Side-chain substitutions in a minibinder against a bacterial HEPN domain protein

The site on this bacterial HEPN domain-containing protein posed a problem of mixed chemistry: on a largely helical surface, nonpolar side chains lay among acidic and basic ones that are costly to shield from water. Substitutions in a 63-residue minibinder were tried in succession, each candidate being made from the running best. All structures and all effects on binding were computed rather than measured.

Target sequence: MNNSLFSFGEDCGSNACLNWTHDTIRLYINGYLKAAEELTHKVIETSSDQDILVYPIVFLYRQYIELNLKNIIKESRIILSEGCGFPEHHKIWNLWCVSNGLMKKIINKIDKGIQEYITKEDTDCISKIIHDFANIDKESFTFRYPKDKNGHNNLDGIMYINLKNLHNNMKILAEKLGKFNSVIDLIRERE

Starting binder sequence: SKPKQYVKIQDGEIFYVTLRQLLKILDKMDAAGVDLDKEIVEFYGIEMTLREVYNHLKKLIKR

Co-folded model of the target and the binder:
Amino acid sequence: MNNSLFSFGEDCGSNACLNWTHDTIRLYINGYLKAAEELTHKVIETSSDQDILVYPIVFLYRQYIELNLKNIIKESRIILSEGCGFPEHHKIWNLWCVSNGLMKKIINKIDKGIQEYITKEDTDCISKIIHDFANIDKESFTFRYPKDKNGHNNLDGIMYINLKNLHNNMKILAEKLGKFNSVIDLIRERE
Amino acid sequence: SKPKQYVKIQDGEIFYVTLRQLLKILDKMDAAGVDLDKEIVEFYGIEMTLREVYNHLKKLIKR
């Protein structure tokens, strides 16, 4: 066995298995959410490192939002026979607006009963959380780099982020986006 | 291909099922008296009880 950086090891519990499914985007989506939650739980439990871990935590949550919305768009377009891609930008507010619009089309064209499951209250809640997130980090640069492409400091004017509050809101968001994923998966089971 | 949701239980075992298959499994477990409130699973990236999953599926899949 060579000792290359990306190799199998004899400690079986440390081997991550790749390529066991063709639907790897879901693994990326769930992995980013889980990593953000684990880091946040560590901060809450230890009452330490919040000032340095906030940057990767928010970045990971942002990646979760962006990828999940892109996946919802792609799968919704397949359901509606409107193509099979997603927008290739990073503007999560715009991605949400497209996602929400596609779900309204699915409800109207395929199953109006879905509105009993994905309610206006759900979509208003998602809108609020994503809008607040997008105002801070419109194109995914704010928590990766201290300055934008024009040399201006990212996060000017924000003094505090409460990680417990962020976590609680992201859990709500994930649960409600999970409803979108569930509806799409149920419809596609019949393909 | 049909989309499947993996279900990860506490001992790390992963089951790869459709939502309709999962509902059928939960119906049988509930009828057998399994305490769905004590079983934690990962569902669309969120840890929740099997009871919560069951409630979501019953609302989604009308019978």

The first candidate carried K59L in the binder's second helix, where lysine had rested against target Y117. Predicted binding was about unchanged, and the starting design remained the running best. Leucine also lay against Y117, suggesting that this contact did not need a charge. A new salt bridge from binder K62 to target E116 brought no evident benefit.

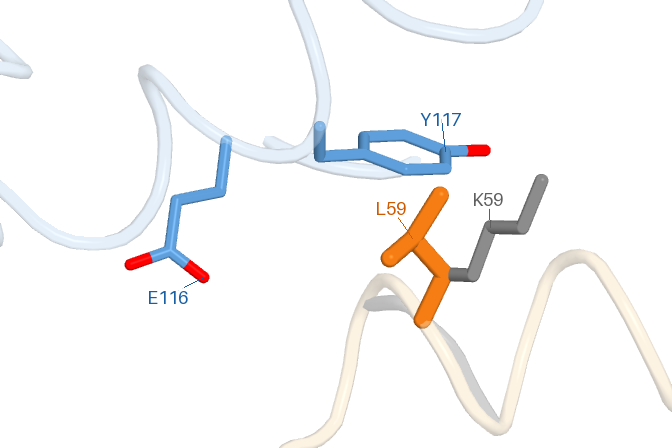
K59L with target E116 and Y117, showing the old side chain in gray, the new one in orange and target residues in blue. These views use one predicted model apiece and draw its polar contacts as dashes; the text follows the consensus of the predictions, so the two can differ.

The same helix was changed by H56D, replacing a histidine that had leaned on target K179. Predicted binding improved, and this candidate became the running best. Aspartate packed against target Y117 and hydrogen-bonded to it, so the gain plausibly came from pairing a carboxylate with the tyrosine hydroxyl.

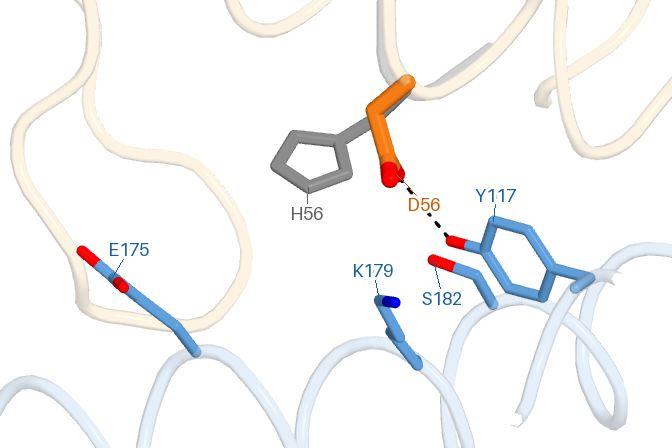
H56D with target Y117, E175, K179 and S182.

R20K and Y44N were tried together. In the binder's first helix, R20 had touched target L186 and formed a salt bridge with E189, while loop residue Y44 had covered target G178, N181, S182 and D185, hydrogen-bonding to the last. The computed verdict was an improved binder, and both substitutions were kept. K20 lost the salt bridge but retained its backbone hydrogen bond to E189, and N44 hydrogen-bonded to S182 and the G178 backbone. The amide may have suited these polar groups better than the ring, although neither substitution was tested alone.

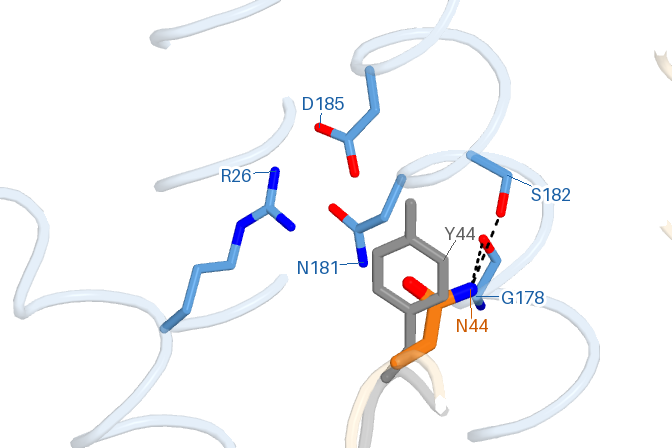
Y44N with target R26, G178, N181, S182 and D185.

P3L, N44G and K62S altered the binder's loops. P3 had lain against target R188 and E189, N44 had bonded to G178 and S182, and K62 had grazed G113. The set made predicted binding far worse and was dropped. The binder could not be placed reliably on the target, so no contacts were available to explain the loss.

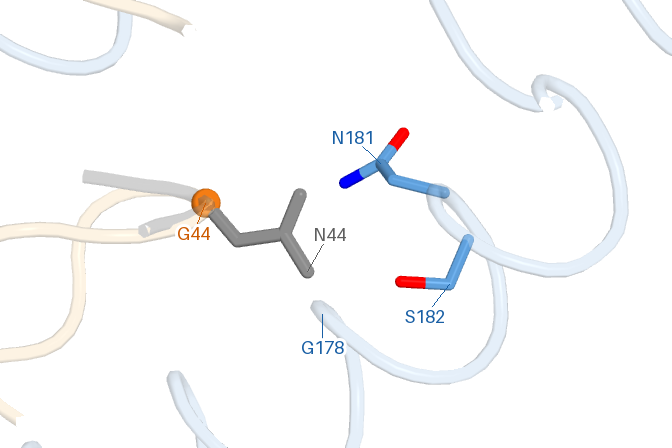
N44G, laid onto the earlier design's pose, with target G178, N181 and S182.

L60V shortened a second-helix side chain that had nestled among target I114, Y117, S182 and L186. The result was a large loss of predicted affinity, and leucine stayed. Valine reached only Y117, suggesting that leucine's length was needed to span this largely nonpolar patch.

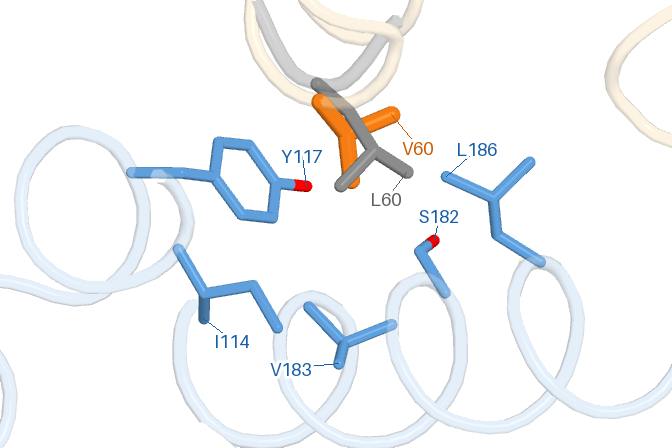
L60V with target I114, Y117, S182, V183 and L186.

The next candidate combined L19N, K20G and E42D. In the first helix, L19 had packed against target S182, D185 and L186, and K20 against L186, while third-strand E42 had formed a salt bridge with target K34. Modeling suggested that the binder lost much of its affinity, and the running best stood. No dependable pose emerged. Loss of nonpolar cover over L186 was a possible cause, but the three effects could not be separated.

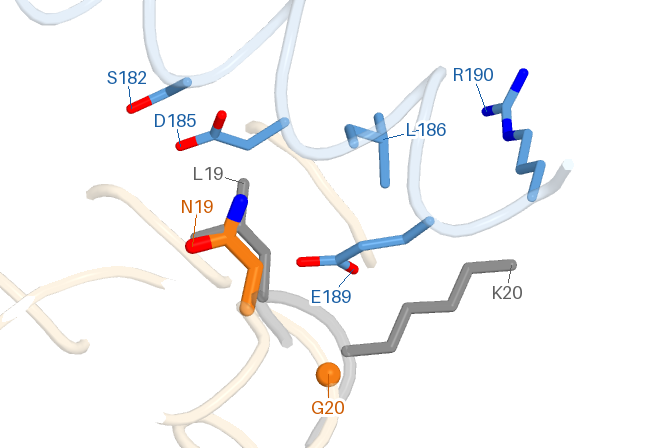
L19N and K20G with target S182, D185, L186, E189 and R190.

K20R, I46Q and I61L replaced binder K20 and I61, both against target L186, and fourth-strand I46, against target A174 and E175. Carrying these, the binder was impaired in predicted binding, and none was retained. R20 regained the E189 salt bridge, Q46 hydrogen-bonded to the target backbone at K171 and E175, and L61 still touched L186. These contacts did not explain the decline, and added polar bonds were evidently no guarantee of improvement.

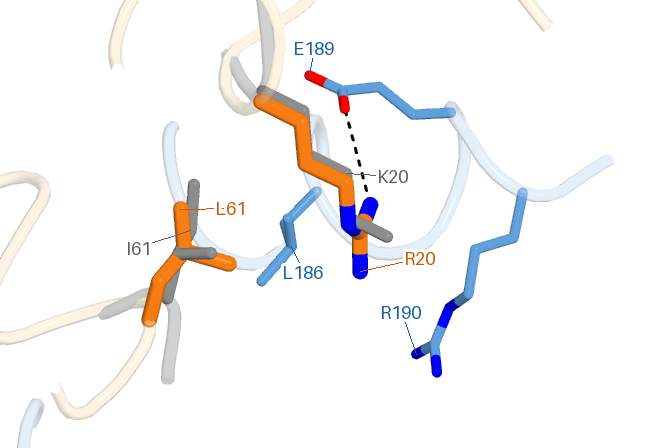
K20R and I61L with target L186, E189 and R190.

F43A removed a ring from the binder's third strand that had only brushed target S182. A large impairment of predicted binding followed, and phenylalanine was kept. Alanine made no lasting target contact, and neighboring binder N44 lost its hold on G178 and S182. The ring therefore probably supported the adjoining loop, a role that its slight direct contact concealed.

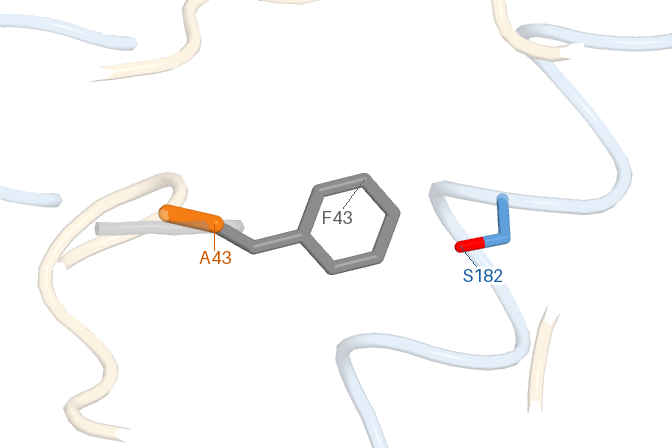
F43A with target S182.

P3G, L19K and E42A replaced the proline against target R188 and E189, the leucine against S182, D185 and L186, and the glutamate paired with K34. The computed verdict was a greatly impaired binder, which was set aside. G3 and A42 had no stable target contacts, while K19 formed a salt bridge with D185 but left L186. Binder E47 took over the pairing with K34. The new charge pairs apparently could not make up for the combined losses.

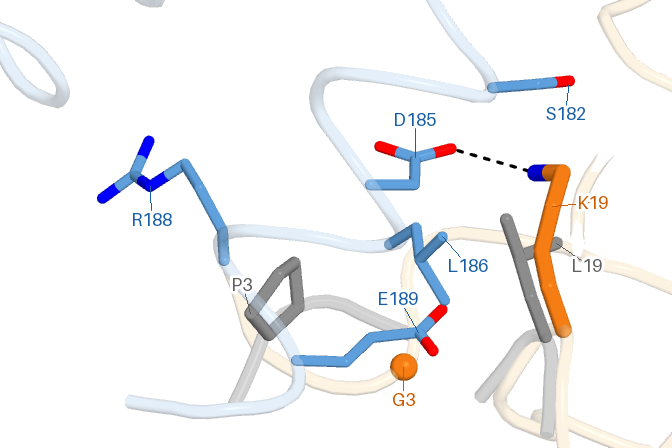
L19K and P3G with target S182, D185, L186, R188 and E189.

L19V and E42V placed valine at the same leucine, beside target S182, D185 and L186, and at the partner of target K34. The pair was predicted to make the binder bind far worse and was not adopted. V19 kept D185 and L186 but lost S182, and V42 made no persistent contact. Either the reduced packing or the missing salt bridge could have been responsible, since positions 19 and 42 had changed together each time.

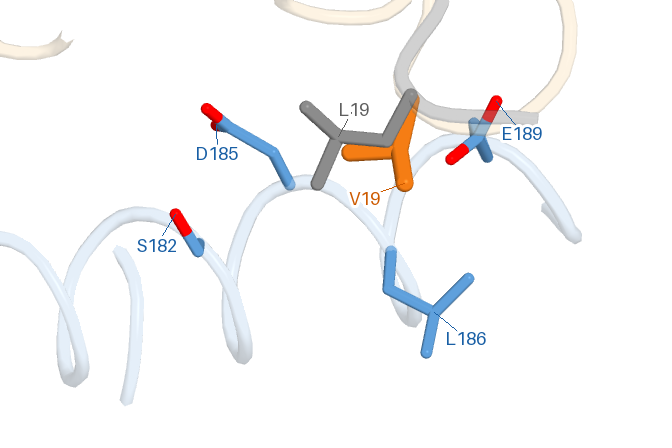
L19V with target S182, D185, L186 and E189.

P3V alone replaced the loop proline lying against target R188 and E189. Predicted affinity stayed near parity, leaving the running best as it was. Valine touched only R188, suggesting that neither the proline ring nor its contact with E189 was essential.

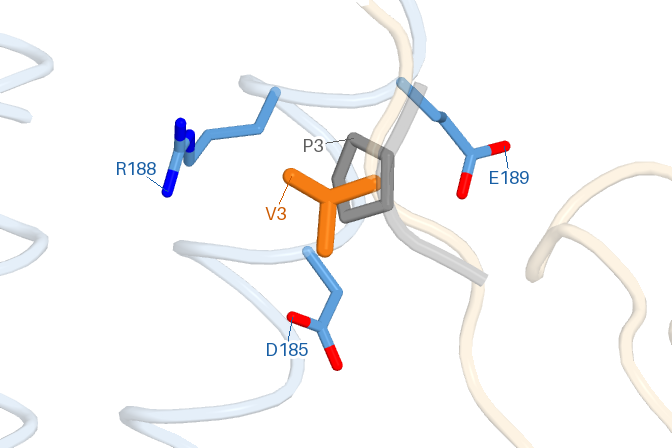
P3V with target D185, R188 and E189.

D56W and K62M replaced the aspartate bonded to target Y117 and the loop lysine that skimmed target G113. Modeling indicated a large loss of affinity, and both were discarded. The binder's placement was too uncertain to yield contacts. A bulky indole may have fitted poorly where aspartate met Y117, though a contribution from K62M could not be excluded.

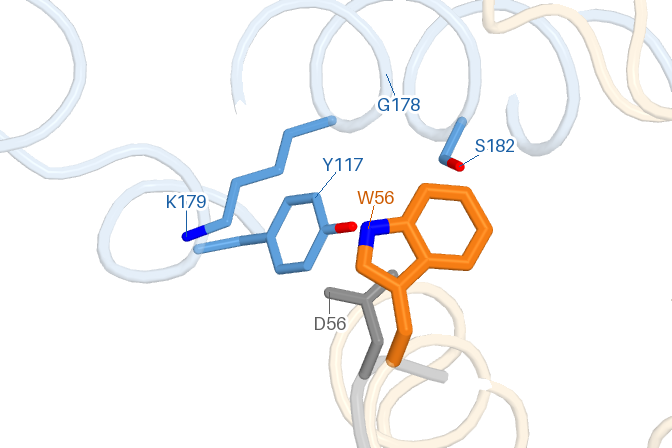
D56W, laid onto the earlier design's pose, with target Y117, G178, K179 and S182.

N44G, now on its own, removed the amide bonded to target S182 and the G178 backbone. With glycine there, the binder was predicted to bind less well than the running best, so asparagine stayed. G44 made only glancing contact with target N30. The lost hydrogen bonds, perhaps together with a looser loop, likely accounted for the decline.

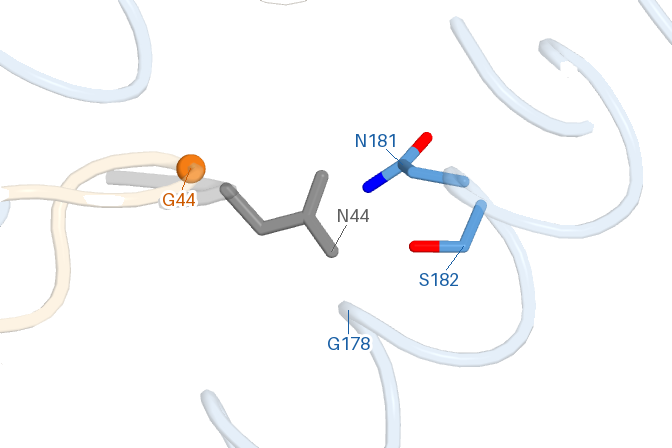
N44G with target G178, N181 and S182.

The binder was then changed by P3V, N44R and M48R. P3 had touched target R188 and E189, N44 had bonded to G178 and S182, and fourth-strand M48 had lacked a consistent target partner. Predicted binding was enhanced, and all three entered the running best. V3 packed against target R26, D185 and R188. R44 preserved the hydrogen bonds and added a salt bridge with D185, while R48 formed one with target E175. Binder Y16 also gained a hydrogen bond to target T21. Since P3V alone had been about neutral, matching arginines to the target's acids was a plausible source of the gain, although neither arginine was tested separately.

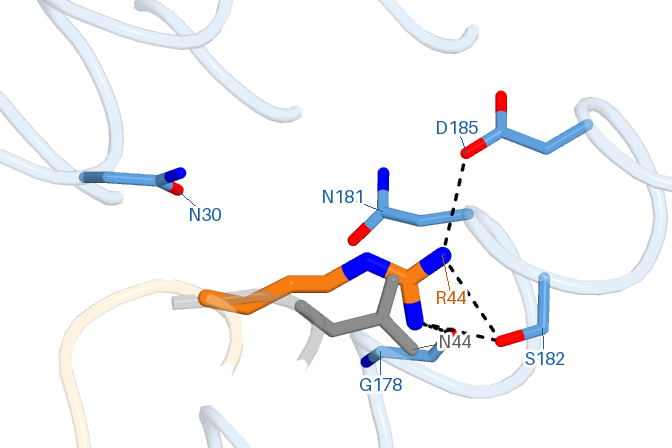
N44R with target N30, G178, N181, S182 and D185.

R44Q replaced the arginine that engaged target G178, N181, S182 and D185. The computed verdict was a roughly equivalent binder, and arginine remained. Glutamine gave up the D185 salt bridge but still hydrogen-bonded to S182 and the G178 backbone. Those bonds, shared by asparagine, arginine and glutamine, thus appeared to matter more than charge at this position.

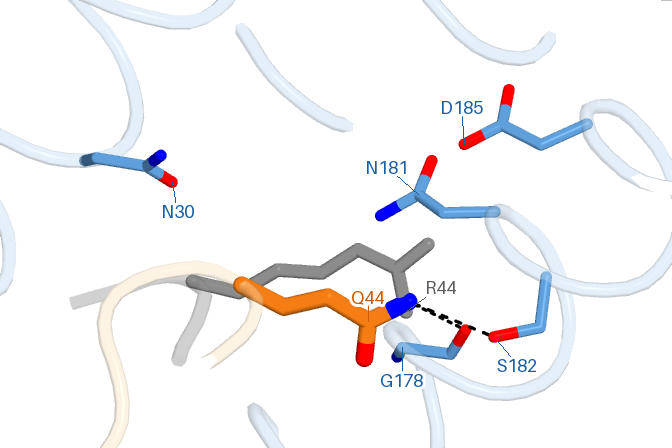
R44Q with target N30, G178, N181, S182 and D185.

V3A and Q5K altered the valine against target R26, D185 and R188 and a first-strand glutamine hydrogen-bonded to D185. Together they made predicted binding worse and were not carried forward. A3 lost regular contact with the target, and K5 formed a salt bridge with D185 but sat near the positive R26. Binder Y6, Y16 and T18 also lost interactions with target W20, T21 and E189, respectively. Reduced packing and charge repulsion may both have contributed.

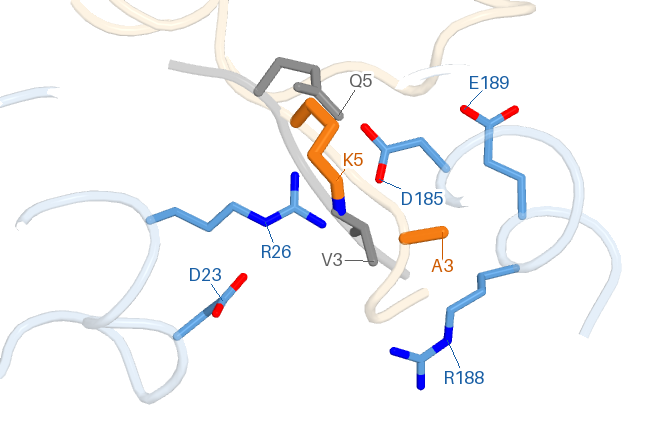
V3A and Q5K with target D23, R26, D185, R188 and E189.

S1Q and K20N replaced the terminal serine, which had scarcely reached target R188, and the first-helix lysine against target L186 and E189. The result was a gain in predicted affinity and a new running best. Q1 had no stable target contact. N20 left L186, kept the backbone hydrogen bond to E189 and added one through its side chain. That bond was a plausible cause, although the two substitutions were not separated.

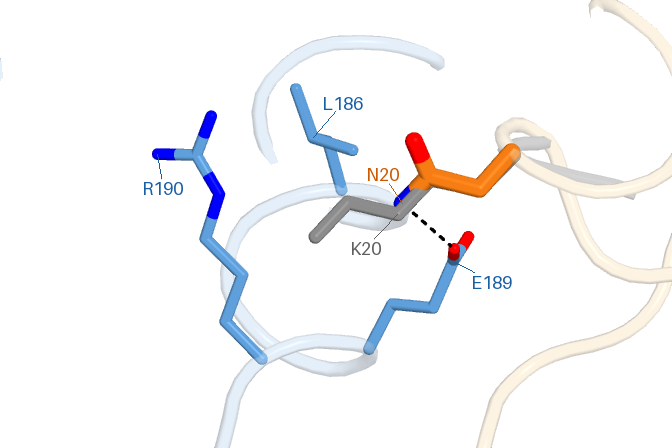
K20N with target L186, E189 and R190.

This candidate was the overall best and was predicted to bind far better than the starting design, from which it differed by S1Q, P3V, R20N, Y44R, M48R and H56D.

Final binder sequence: QKVKQYVKIQDGEIFYVTLNQLLKILDKMDAAGVDLDKEIVEFRGIERTLREVYNDLKKLIKR

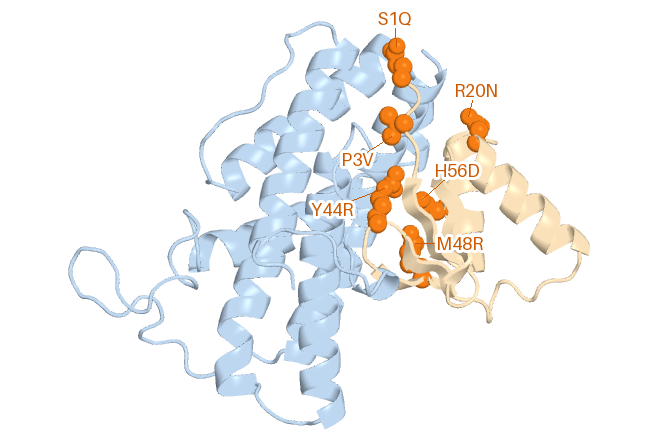
The whole final complex, with the target in pale blue, the binder in pale orange and side chains that differ from the start as orange spheres.

Overall, the predictions favored nonpolar cover over target Y117, S182 and L186, bordered by well-placed polar groups. On the binder, the clearest needs were leucine's reach at position 60 and phenylalanine at 43, probably as a support for the adjoining loop. Aspartate was favored at 56, facing target Y117, and position 44 did well with asparagine, glutamine or arginine bonded to target G178 and S182. Evidence from combined substitutions, and therefore less certain, favored binder L19 against target L186, E42 opposite K34, R48 opposite E175, Q5 beside D185 and N20 beside E189. Proline or valine served at binder position 3.

The predictions disfavored trimming binder positions 43, 44 and 60 to alanine, glycine and valine, respectively. They also went against combinations that replaced L19 and E42 together, put tryptophan at 56, or shrank position 3 while placing lysine near target R26. Extra salt bridges were not consistently rewarded, particularly where packing was lost alongside them.